# Antibody swaps against kinesin light chain: what each side chain did

The target is kinesin light chain from Adineta; the binder is an antibody Fv with a heavy and a light chain.

Target sequence: MGDYSRALSSYEQALHIQQASLPSNHPDVASSYNNIGSVYRNMGDYSRALSSHEQALHIQQASLPSNHPDVASSYNNIGNVYSDMGDYPNACLFYECALEIGQQVLPSTHSHLQLYKRKVEETQTYYHYTWFS

Starting antibody, heavy and light chains: VH: DVQLQESGPSLVKPSQTLSLTCSVTGDSISSGIWSWIRKFPGNRLEYMGFVANEGISGYNPSLKSRISITRDTSKNQYYLDLNSVTTEDTATYYCANDSLAYWGQGTLVTVSA VL: DIVLTQSPATLSVTPGNSVSLSCRASQSIQQHLHWYQQKSHESPRLLIKYASRLISGIPSRFSGSGSGTDFTLSINSVETEDFGMYFCQQSNQPPVTFGGGTKLEIK

Co-folded model of the target and the binder:
Amino acid sequence: MGDYSRALSSYEQALHIQQASLPSNHPDVASSYNNIGSVYRNMGDYSRALSSHEQALHIQQASLPSNHPDVASSYNNIGNVYSDMGDYPNACLFYECALEIGQQVLPSTHSHLQLYKRKVEETQTYYHYTWFS
Amino acid sequence: DVQLQESGPSLVKPSQTLSLTCSVTGDSISSGIWSWIRKFPGNRLEYMGFVANEGISGYNPSLKSRISITRDTSKNQYYLDLNSVTTEDTATYYCANDSLAYWGQGTLVTVSA
Amino acid sequence: DIVLTQSPATLSVTPGNSVSLSCRASQSIQQHLHWYQQKSHESPRLLIKYASRLISGIPSRFSGSGSGTDFTLSINSVETEDFGMYFCQQSNQPPVTFGGGTKLEIK
């Protein structure tokens, strides 16, 4: 718990410095938002986690091709937050976004492509288990 | 390439059990979710249910007293059993994968005296 | 169960013209709406997933829009191979449900 506070403080300080000196669509700004989002996710603050990762994705969509691996990574991050929330329809949507990019640009044996495939399958399984509640 | 194919009788008498087989090639049914859907005369589609990992099944509530979906992973097949059929169960029956992106060709089953 | 209402039931069009098909959900399904085409004697073919994401291999004259309760499938410059049935399907909550379909036919 204390390590999350320190990590968050460091990433927010880096973001503040970057916003003072870099264009708003700079890749380092997107990277900082993804780091901040991951810390919020680990703290269980899913609202702030989603907001941070969505901001990173927005920046990347303004500056990168739609099939860029970093865009897939941001989709996967958003999927992870929704999965932690138990929102399996939305988790599946975002993991499928990541998988679609990975299938276009990554070799079939790439660890990220295999991760995205596994995430889609796992999420669909959890969603179907809700049929029994 | 995943392919699904339905097989079974095309004619079933009222009150009997409708039994169909889906044969899957190009993927293993030991993982994932495998579905049955039917299309009635008049083009109405109904999702019937699924079988998933470890043989766990889930069914549309409209059918749950009459339906059973099971699998045999050694044959890479899964099955539909619909009990106590009536003429209202006349439909084209499809098997499909979990995303409903891959469908079998469909088999028309007529329930008639 | 979530009810999907498709309109119109039948749509007559001359090839080369554009059309829009409607699907309305009885409650919000966000973007968890998918579109299928089914021609005579064929199984359903997935065209669009998650309201607007075109499936690989589907012609770009097909597009989808909407979120929440109101969704549209658009076909720009209809071709003769496009005639047939069109269904929407939701995956927002179980059970999976389908719309009643729109028949696209030659005028």

Every structure and every binding change described here was computed by a model; nothing was measured in the lab. Residues are numbered sequentially along each chain, not by an antibody scheme.

## Heavy p.Phe50Tyr with light p.Arg53Asn and p.Pro94Ile

The first step made three swaps in the starting antibody, the first parent sequence. Scored against the target, the variant showed a large predicted loss in affinity, so none was kept. Heavy Phe50, in CDR-H2, had packed on target His128 and Trp131. Light Arg53, in CDR-L2, had packed on Cys97 and paired with Glu100 in a salt bridge, while light Pro94, in CDR-L3, had rested on Tyr127 and Trp131. The model could not place the variant reliably, so its new contacts can't be read and no single swap can be blamed.

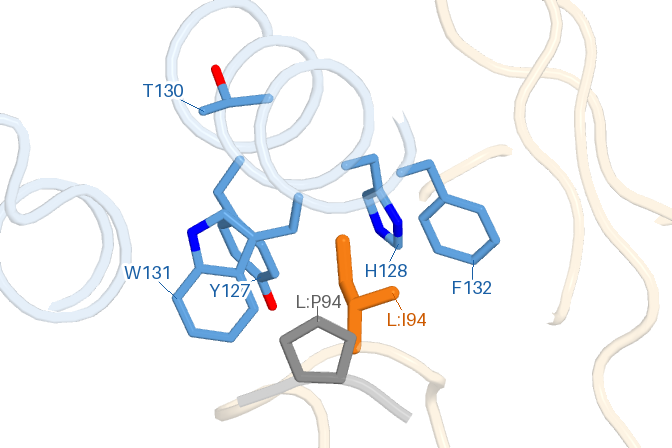
Light p.Pro94Ile near target Tyr127, His128 and Trp131, with the old side chain in gray, the new one in orange and the target in blue. Dashes in these pictures mark polar contacts in a single prediction; the text counts only contacts that most of the models share.

## Heavy p.Ile33Val with light p.Gln31Leu and p.Asn92Tyr

Computed for this trio: tighter binding to the target, by a plain margin. All three swaps entered the parent sequence. In CDR-H1, heavy Val33 kept the packing on His128 but gave up Ile33's contact with Gln124. In CDR-L1, light Leu31 still covered target Leu93, now with a nonpolar side chain in place of a polar one. That better match may have helped, though the swaps were not separated. Light Tyr92, in CDR-L3, made only the same slight contact with Pro89 and Tyr127 as Asn92 had.

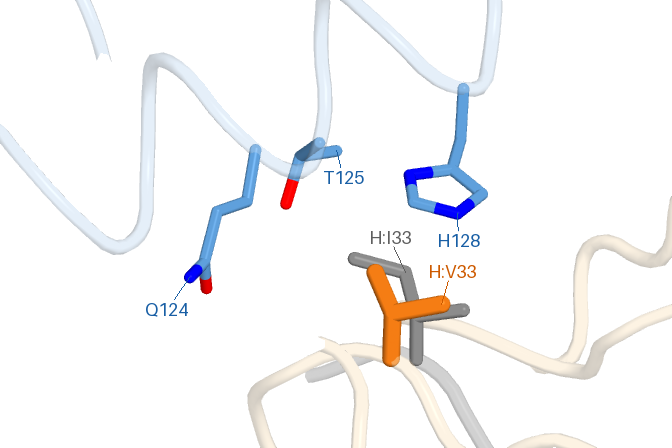
Heavy p.Ile33Val beside target Gln124, Thr125 and His128.

## Light p.Arg53Val

This swap left the binder about equally good by prediction, and the parent sequence stayed as it was. Arg53 had packed on target Cys97, and in the parent's model it no longer formed the salt bridge to Glu100. Val53 lost the Cys97 packing and only grazed Glu100. The likely inference is that this contact at the edge of CDR-L2 contributed little in that model.

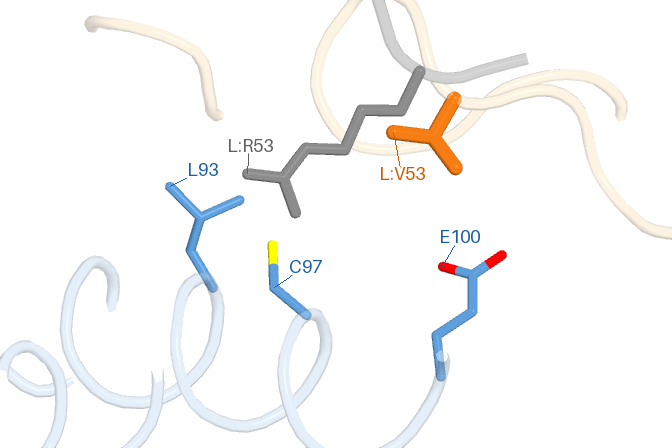
Light p.Arg53Val near target Leu93, Cys97 and Glu100.

## Light p.Tyr50Asn

The variant, scored against the target, showed a predicted loss in affinity, and Tyr50 was retained. This CDR-L2 tyrosine had packed on target Leu93 and Glu96 and hydrogen-bonded to Glu96. Asn50 kept only the Leu93 contact. Because this was a lone swap, the loss belongs to it: asparagine is probably too small to replace both the ring's packing and its polar contact.

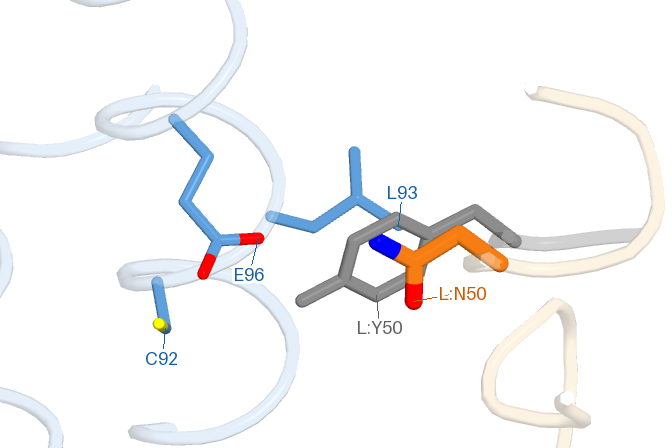
Light p.Tyr50Asn beside target Cys92, Leu93 and Glu96.

## Light p.Leu31Ile, p.Lys49Phe and p.Tyr50Trp

Computed for these three together: much weaker binding to the target. The parent sequence was unchanged. Leu31 had packed on target Leu93, framework Lys49 had formed a salt bridge with Glu96, and Tyr50 had both packed on and hydrogen-bonded to that same glutamate. No trustworthy placement emerged for the variant. Losing the positive charge of Lys49 opposite an acid is a plausible contributor, but the swaps can't be told apart.

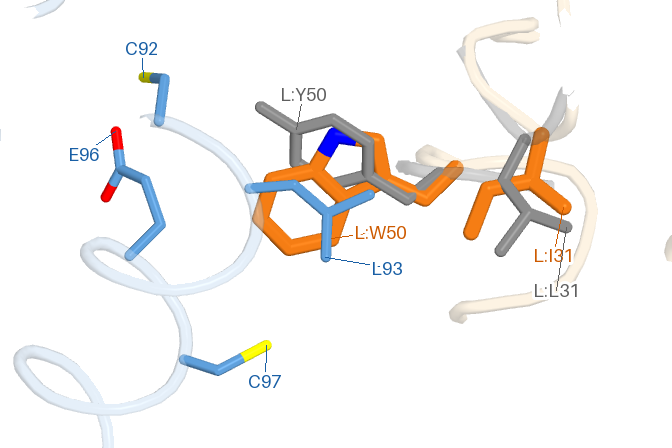
Light p.Tyr50Trp and p.Leu31Ile near target Leu93, Glu96 and Cys97.

## Heavy p.Ser31Arg with light p.His32Ser and p.Gln93Ser

These swaps left a weaker binder by prediction, and none was carried forward. Heavy Arg31, in CDR-H1, replaced serine's hydrogen bond to target Glu121 with packing and a salt bridge, but also sat close to the like-charged Arg118. Light His32, in CDR-L1, had packed on Pro89, Asn90 and Leu93 and hydrogen-bonded to Asn90; Ser32 merely brushed Pro89. Light residue 93 made slight contact with Tyr127 before and after. Hydrogen bonds from heavy Asp98 to Gln124 and light Tyr50 to Glu96 also vanished. The loss of histidine's broad contact may be the main cost, but the step doesn't isolate it.

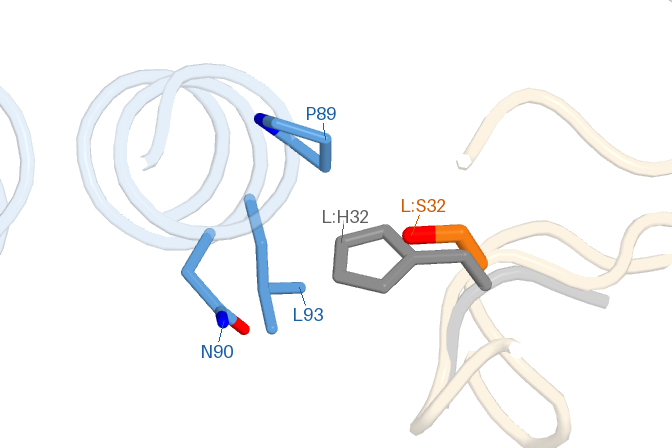
Light p.His32Ser beside target Pro89, Asn90 and Leu93.

## Light p.Tyr92Phe

Scored against the target, this variant showed essentially no predicted change in affinity, and Tyr92 stayed in the parent sequence. Both side chains lightly touched target Pro89 and Tyr127. The swap removes only a hydroxyl and keeps the aromatic ring, so the hydroxyl appears to matter little here.

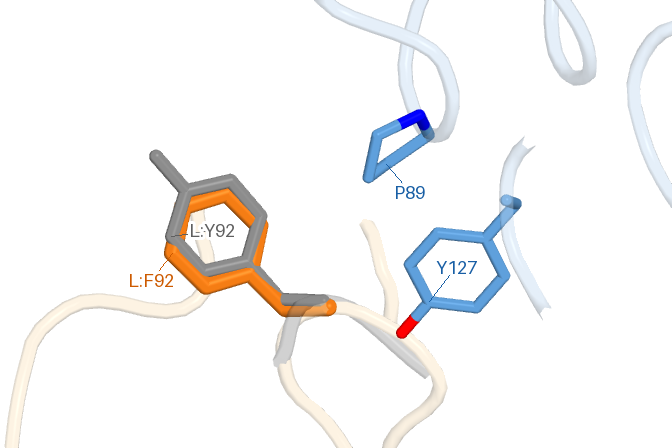
Light p.Tyr92Phe near target Pro89 and Tyr127.

## Heavy p.Val33Ile with light p.Gln30Glu and p.His32Phe

Computed for this set: much weaker binding to the target. The parent sequence kept all three original residues. Val33 had packed on target His128, light Gln30 had hydrogen-bonded to Asn90, and light His32 had combined packing on Pro89, Asn90 and Leu93 with a hydrogen bond to Asn90. The variant's pose was too uncertain to interpret. Phenylalanine cannot make histidine's side-chain hydrogen bond, which may have hurt, but blame can't be assigned.

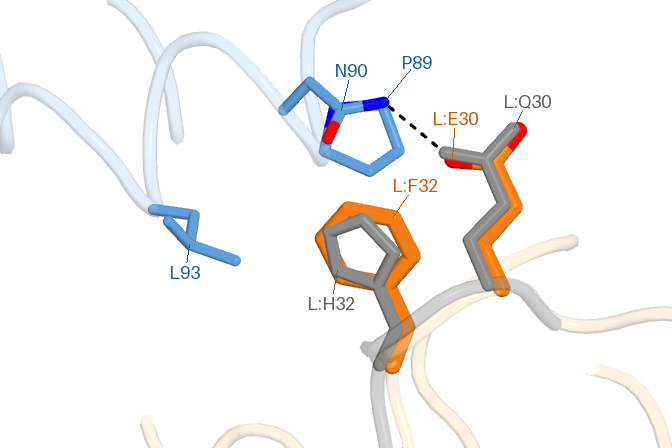
Light p.His32Phe and p.Gln30Glu beside target Pro89, Asn90 and Leu93.

## Heavy p.Ser31Arg with light p.Ser91Ile and p.Val96Ile

This combination left an about equally good binder by prediction, so the parent sequence did not change. Heavy Arg31 again exchanged the hydrogen bond to target Glu121 for packing and a salt bridge, while heavy Asp98 lost its hydrogen bond to Gln124. Light Ile91 preserved the bond from its backbone to Tyr127, and light Ile96 gained packing on Trp131. Gains and losses may have offset one another.

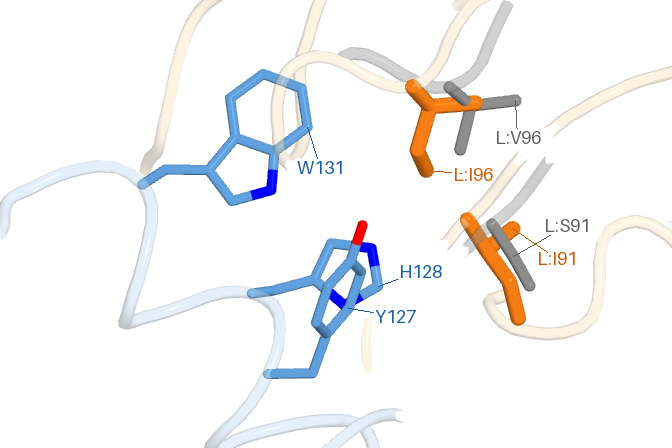
Light p.Ser91Ile and p.Val96Ile near target Tyr127, His128 and Trp131.

## Heavy p.Asp98Gly

The variant, scored against the target, showed a plain predicted gain in affinity, and Gly98 joined the parent sequence. Asp98, in CDR-H3, had hydrogen-bonded to target Gln124 and His128 and packed on Gln124; Gly98 scarcely touched either. Heavy Val33 gained packing on Thr125, while heavy Gly32 lost a backbone hydrogen bond to Glu121. These contacts alone don't explain the improvement. Removing a negative charge from a binder facing a glutamate-rich surface is one possible reason.

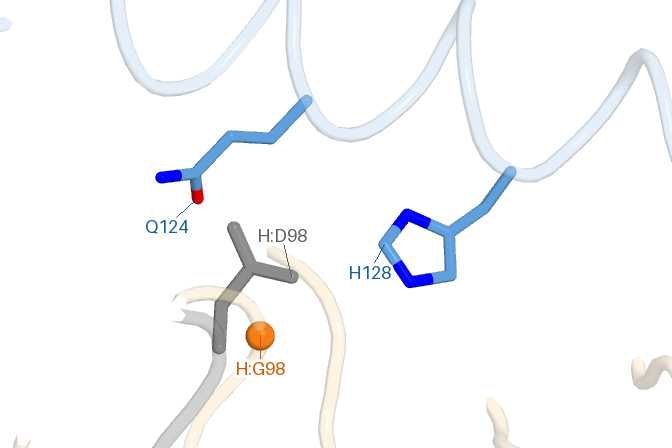
Heavy p.Asp98Gly beside target Gln124 and His128.

## Light p.Pro94Met

Computed for this swap: much tighter binding to the target. Met94 was carried forward. Pro94 had packed on target Tyr127 and Trp131; Met94 held both and added His128. Heavy Asn60 and Pro61 also gained packing on Trp131, and light Gln93 gained a backbone hydrogen bond to Tyr127. Methionine's longer, flexible, nonpolar side chain probably suits this aromatic patch better than compact proline.

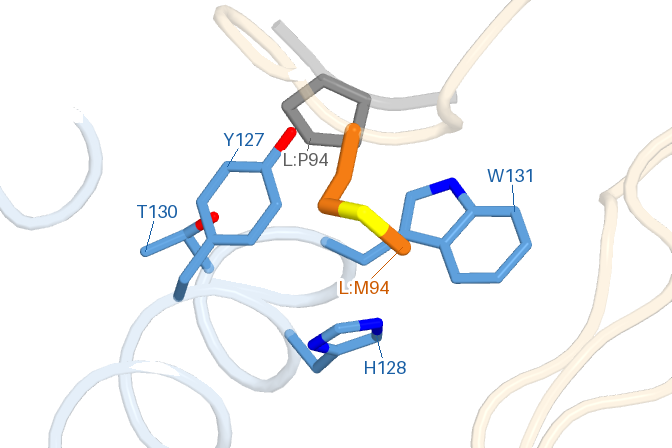
Light p.Pro94Met near target Tyr127, His128 and Trp131.

## Heavy p.Ser31Tyr with light p.Ser91Asp and p.Tyr92Ser

These swaps left a weaker binder by prediction, and the parent sequence stood. Heavy Tyr31 packed on target Glu121 but lost serine's hydrogen bond. Light Asp91 kept its backbone bond to Tyr127 and added packing, while light Ser92 touched Pro89 and Tyr127 as slightly as Tyr92 had. New backbone hydrogen bonds ran from heavy Gly32 to Glu121 and from light Met94 to Tyr127, but light Arg53 lost its packing on Cys97. The contacts don't single out a cause.

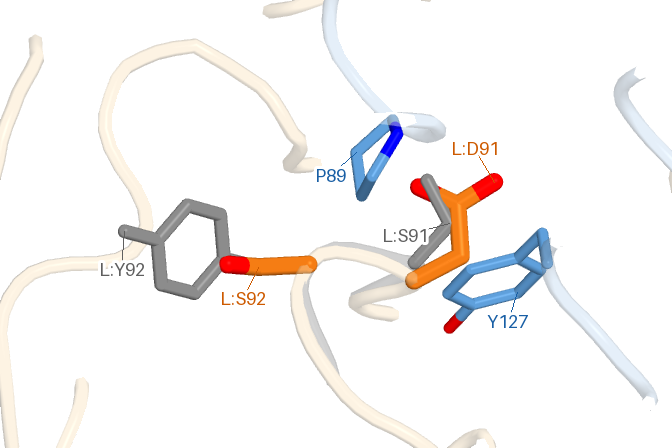
Light p.Ser91Asp and p.Tyr92Ser beside target Pro89 and Tyr127.

## Light p.Met94Ser

Scored against the target, this variant showed a predicted loss in affinity, so Met94 remained. Ser94 still packed on target Tyr127 and Trp131 but lost His128. A new hydrogen bond from heavy Tyr47 to His128 and packing of light Val96 on Tyr127 did not make up the difference. Serine is small and polar, likely a poor substitute for methionine against these rings.

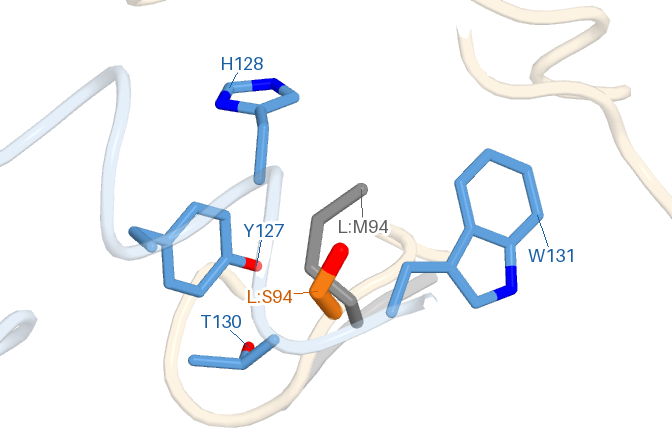
Light p.Met94Ser near target Tyr127, His128 and Trp131.

## Light p.Tyr50Glu

Computed for this swap: much weaker binding to the target. Tyr50 stayed in the parent sequence. Glu50 still packed on target Leu93, but lost the hydrogen bond to Glu96 and placed a like charge near it. Light Leu31 and Arg53 also lost their packing on Leu93 and Cys97. Heavy Tyr47 and the backbone of heavy Asn53 gained hydrogen bonds to His128 and Tyr129, without rescuing the prediction. Charge repulsion is the likely reason.

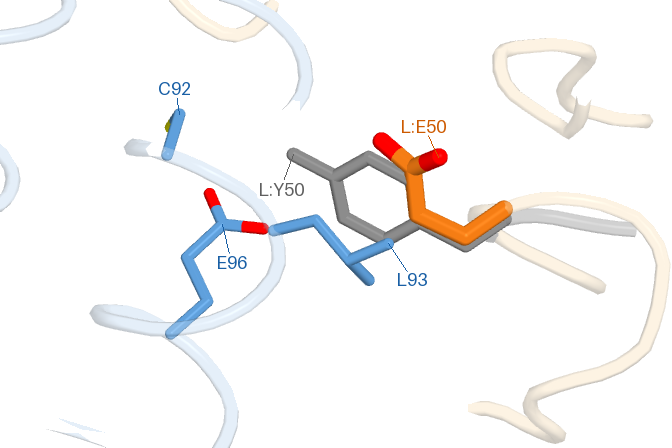
Light p.Tyr50Glu beside target Cys92, Leu93 and Glu96.

## Heavy p.Phe50Thr

This swap left a much weaker binder by prediction, and Phe50 was kept. The phenylalanine had packed on target His128, Tyr129, Trp131 and Phe132; Thr50 retained only His128. Heavy Ala52 also lost Tyr129. New contacts from heavy Val33 to Gln124, Tyr47 to His128 and Ile56 to Phe132 did not compensate. The loss of a large aromatic side chain from an aromatic cluster probably explains the drop.

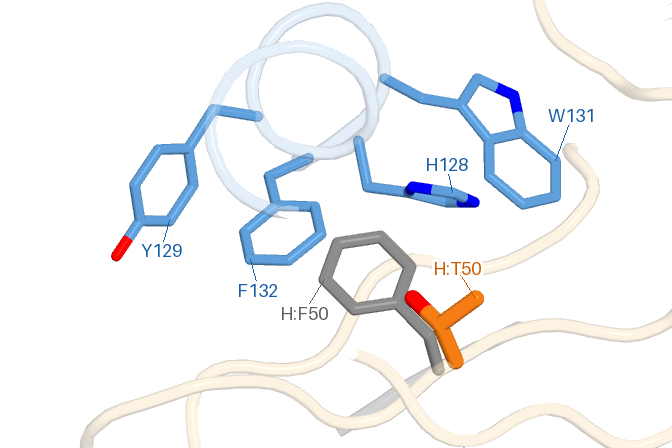
Heavy p.Phe50Thr near target His128, Tyr129, Trp131 and Phe132.

## Heavy p.Ser31Ala, p.Ile56Thr and p.Gly98Leu

The triple variant, scored against the target, showed a predicted loss in affinity, and the parent sequence was retained. Ala31 could not keep serine's hydrogen bond to target Glu121. Thr56, in CDR-H2, still packed on Tyr129, and Leu98 found no lasting contact with the target, although heavy Ser99 gained packing on Gln124. The missing hydrogen bond may have contributed, but the three effects remain entangled.

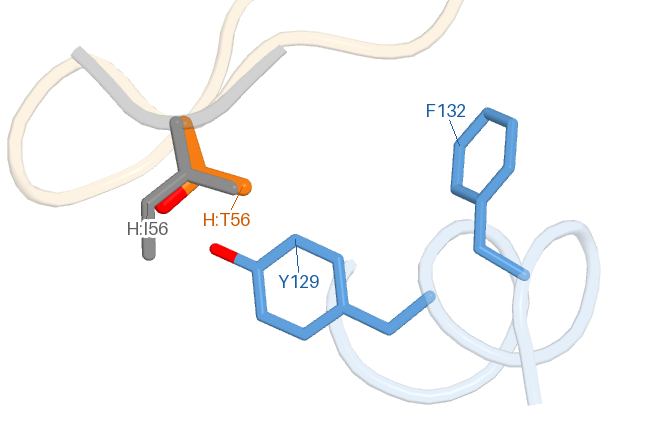
Heavy p.Ile56Thr beside target Tyr129 and Phe132.

## Heavy p.Gly32Asp with light p.Tyr50Arg and p.Arg53Gln

Computed for this trio: much weaker binding to the target. No swap was adopted. Heavy Gly32 had lightly touched target Glu121 and Thr125. Light Tyr50 had packed on Leu93 and Glu96 and hydrogen-bonded to Glu96, and light Arg53 had packed on Cys97 and bridged to Glu100. The model gave no dependable placement. A new acid near Glu121 could be unfavorable, but the bundle hides each contribution.

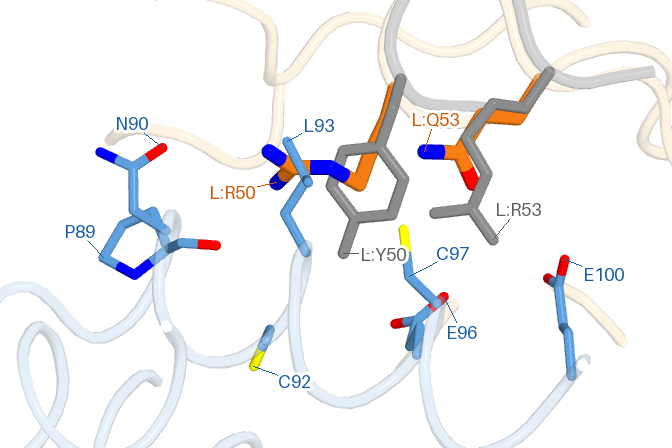
Light p.Tyr50Arg and p.Arg53Gln, laid onto the earlier design's pose, near target Leu93, Glu96, Cys97 and Glu100.

## The final antibody

The best design overall was the parent sequence that carried heavy p.Ile33Val and p.Asp98Gly with light p.Gln31Leu, p.Asn92Tyr and p.Pro94Met. It was predicted to bind far better than the starting antibody.

Final antibody, heavy and light chains: VH: DVQLQESGPSLVKPSQTLSLTCSVTGDSISSGVWSWIRKFPGNRLEYMGFVANEGISGYNPSLKSRISITRDTSKNQYYLDLNSVTTEDTATYYCANGSLAYWGQGTLVTVSA VL: DIVLTQSPATLSVTPGNSVSLSCRASQSIQLHLHWYQQKSHESPRLLIKYASRLISGIPSRFSGSGSGTDFTLSINSVETEDFGMYFCQQSYQMPVTFGGGTKLEIK

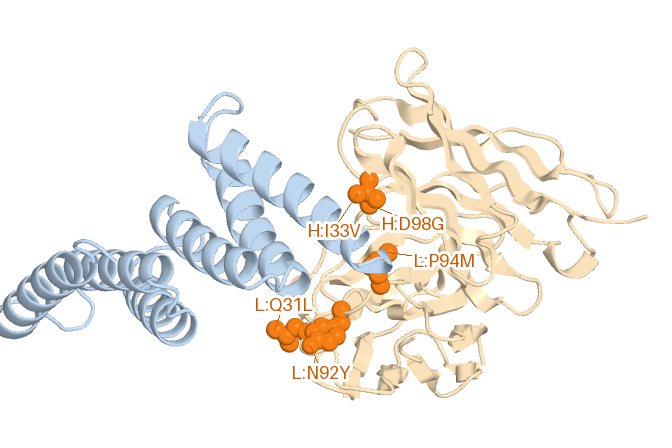
The whole final complex, with the target in pale blue, the binder in pale orange and the side chains that differ from the start as orange spheres.

## What this target wants from a binder

The predictions favor a broad nonpolar surface against the target's aromatic patch, His128, Tyr129, Trp131 and Phe132, together with Tyr127. Heavy position 50 wants a large aromatic: threonine alone was costly, while tyrosine was tried only in company. Light position 94 favors methionine over both proline and serine; isoleucine there remains unresolved.

Against the helix bearing Leu93 and Glu96, light Tyr50 is the clearest requirement. It supplies both packing and a hydrogen bond, and asparagine and glutamate each fell short alone. An acid facing Glu96 is best avoided. Light Leu31, His32 and Lys49 make sensible contacts nearby and are worth keeping, though their replacements were never tested alone.

At heavy position 98, glycine was favored over aspartate, even at the cost of contacts. Heavy Ser31 offers a hydrogen bond to Glu121, and arginine's salt bridge there brought no demonstrated gain. Light position 92 tolerates tyrosine or phenylalanine. Light position 53 tolerated valine in an earlier parent sequence, but Arg53 bridges to Glu100 in the final model, so that freedom may not carry over.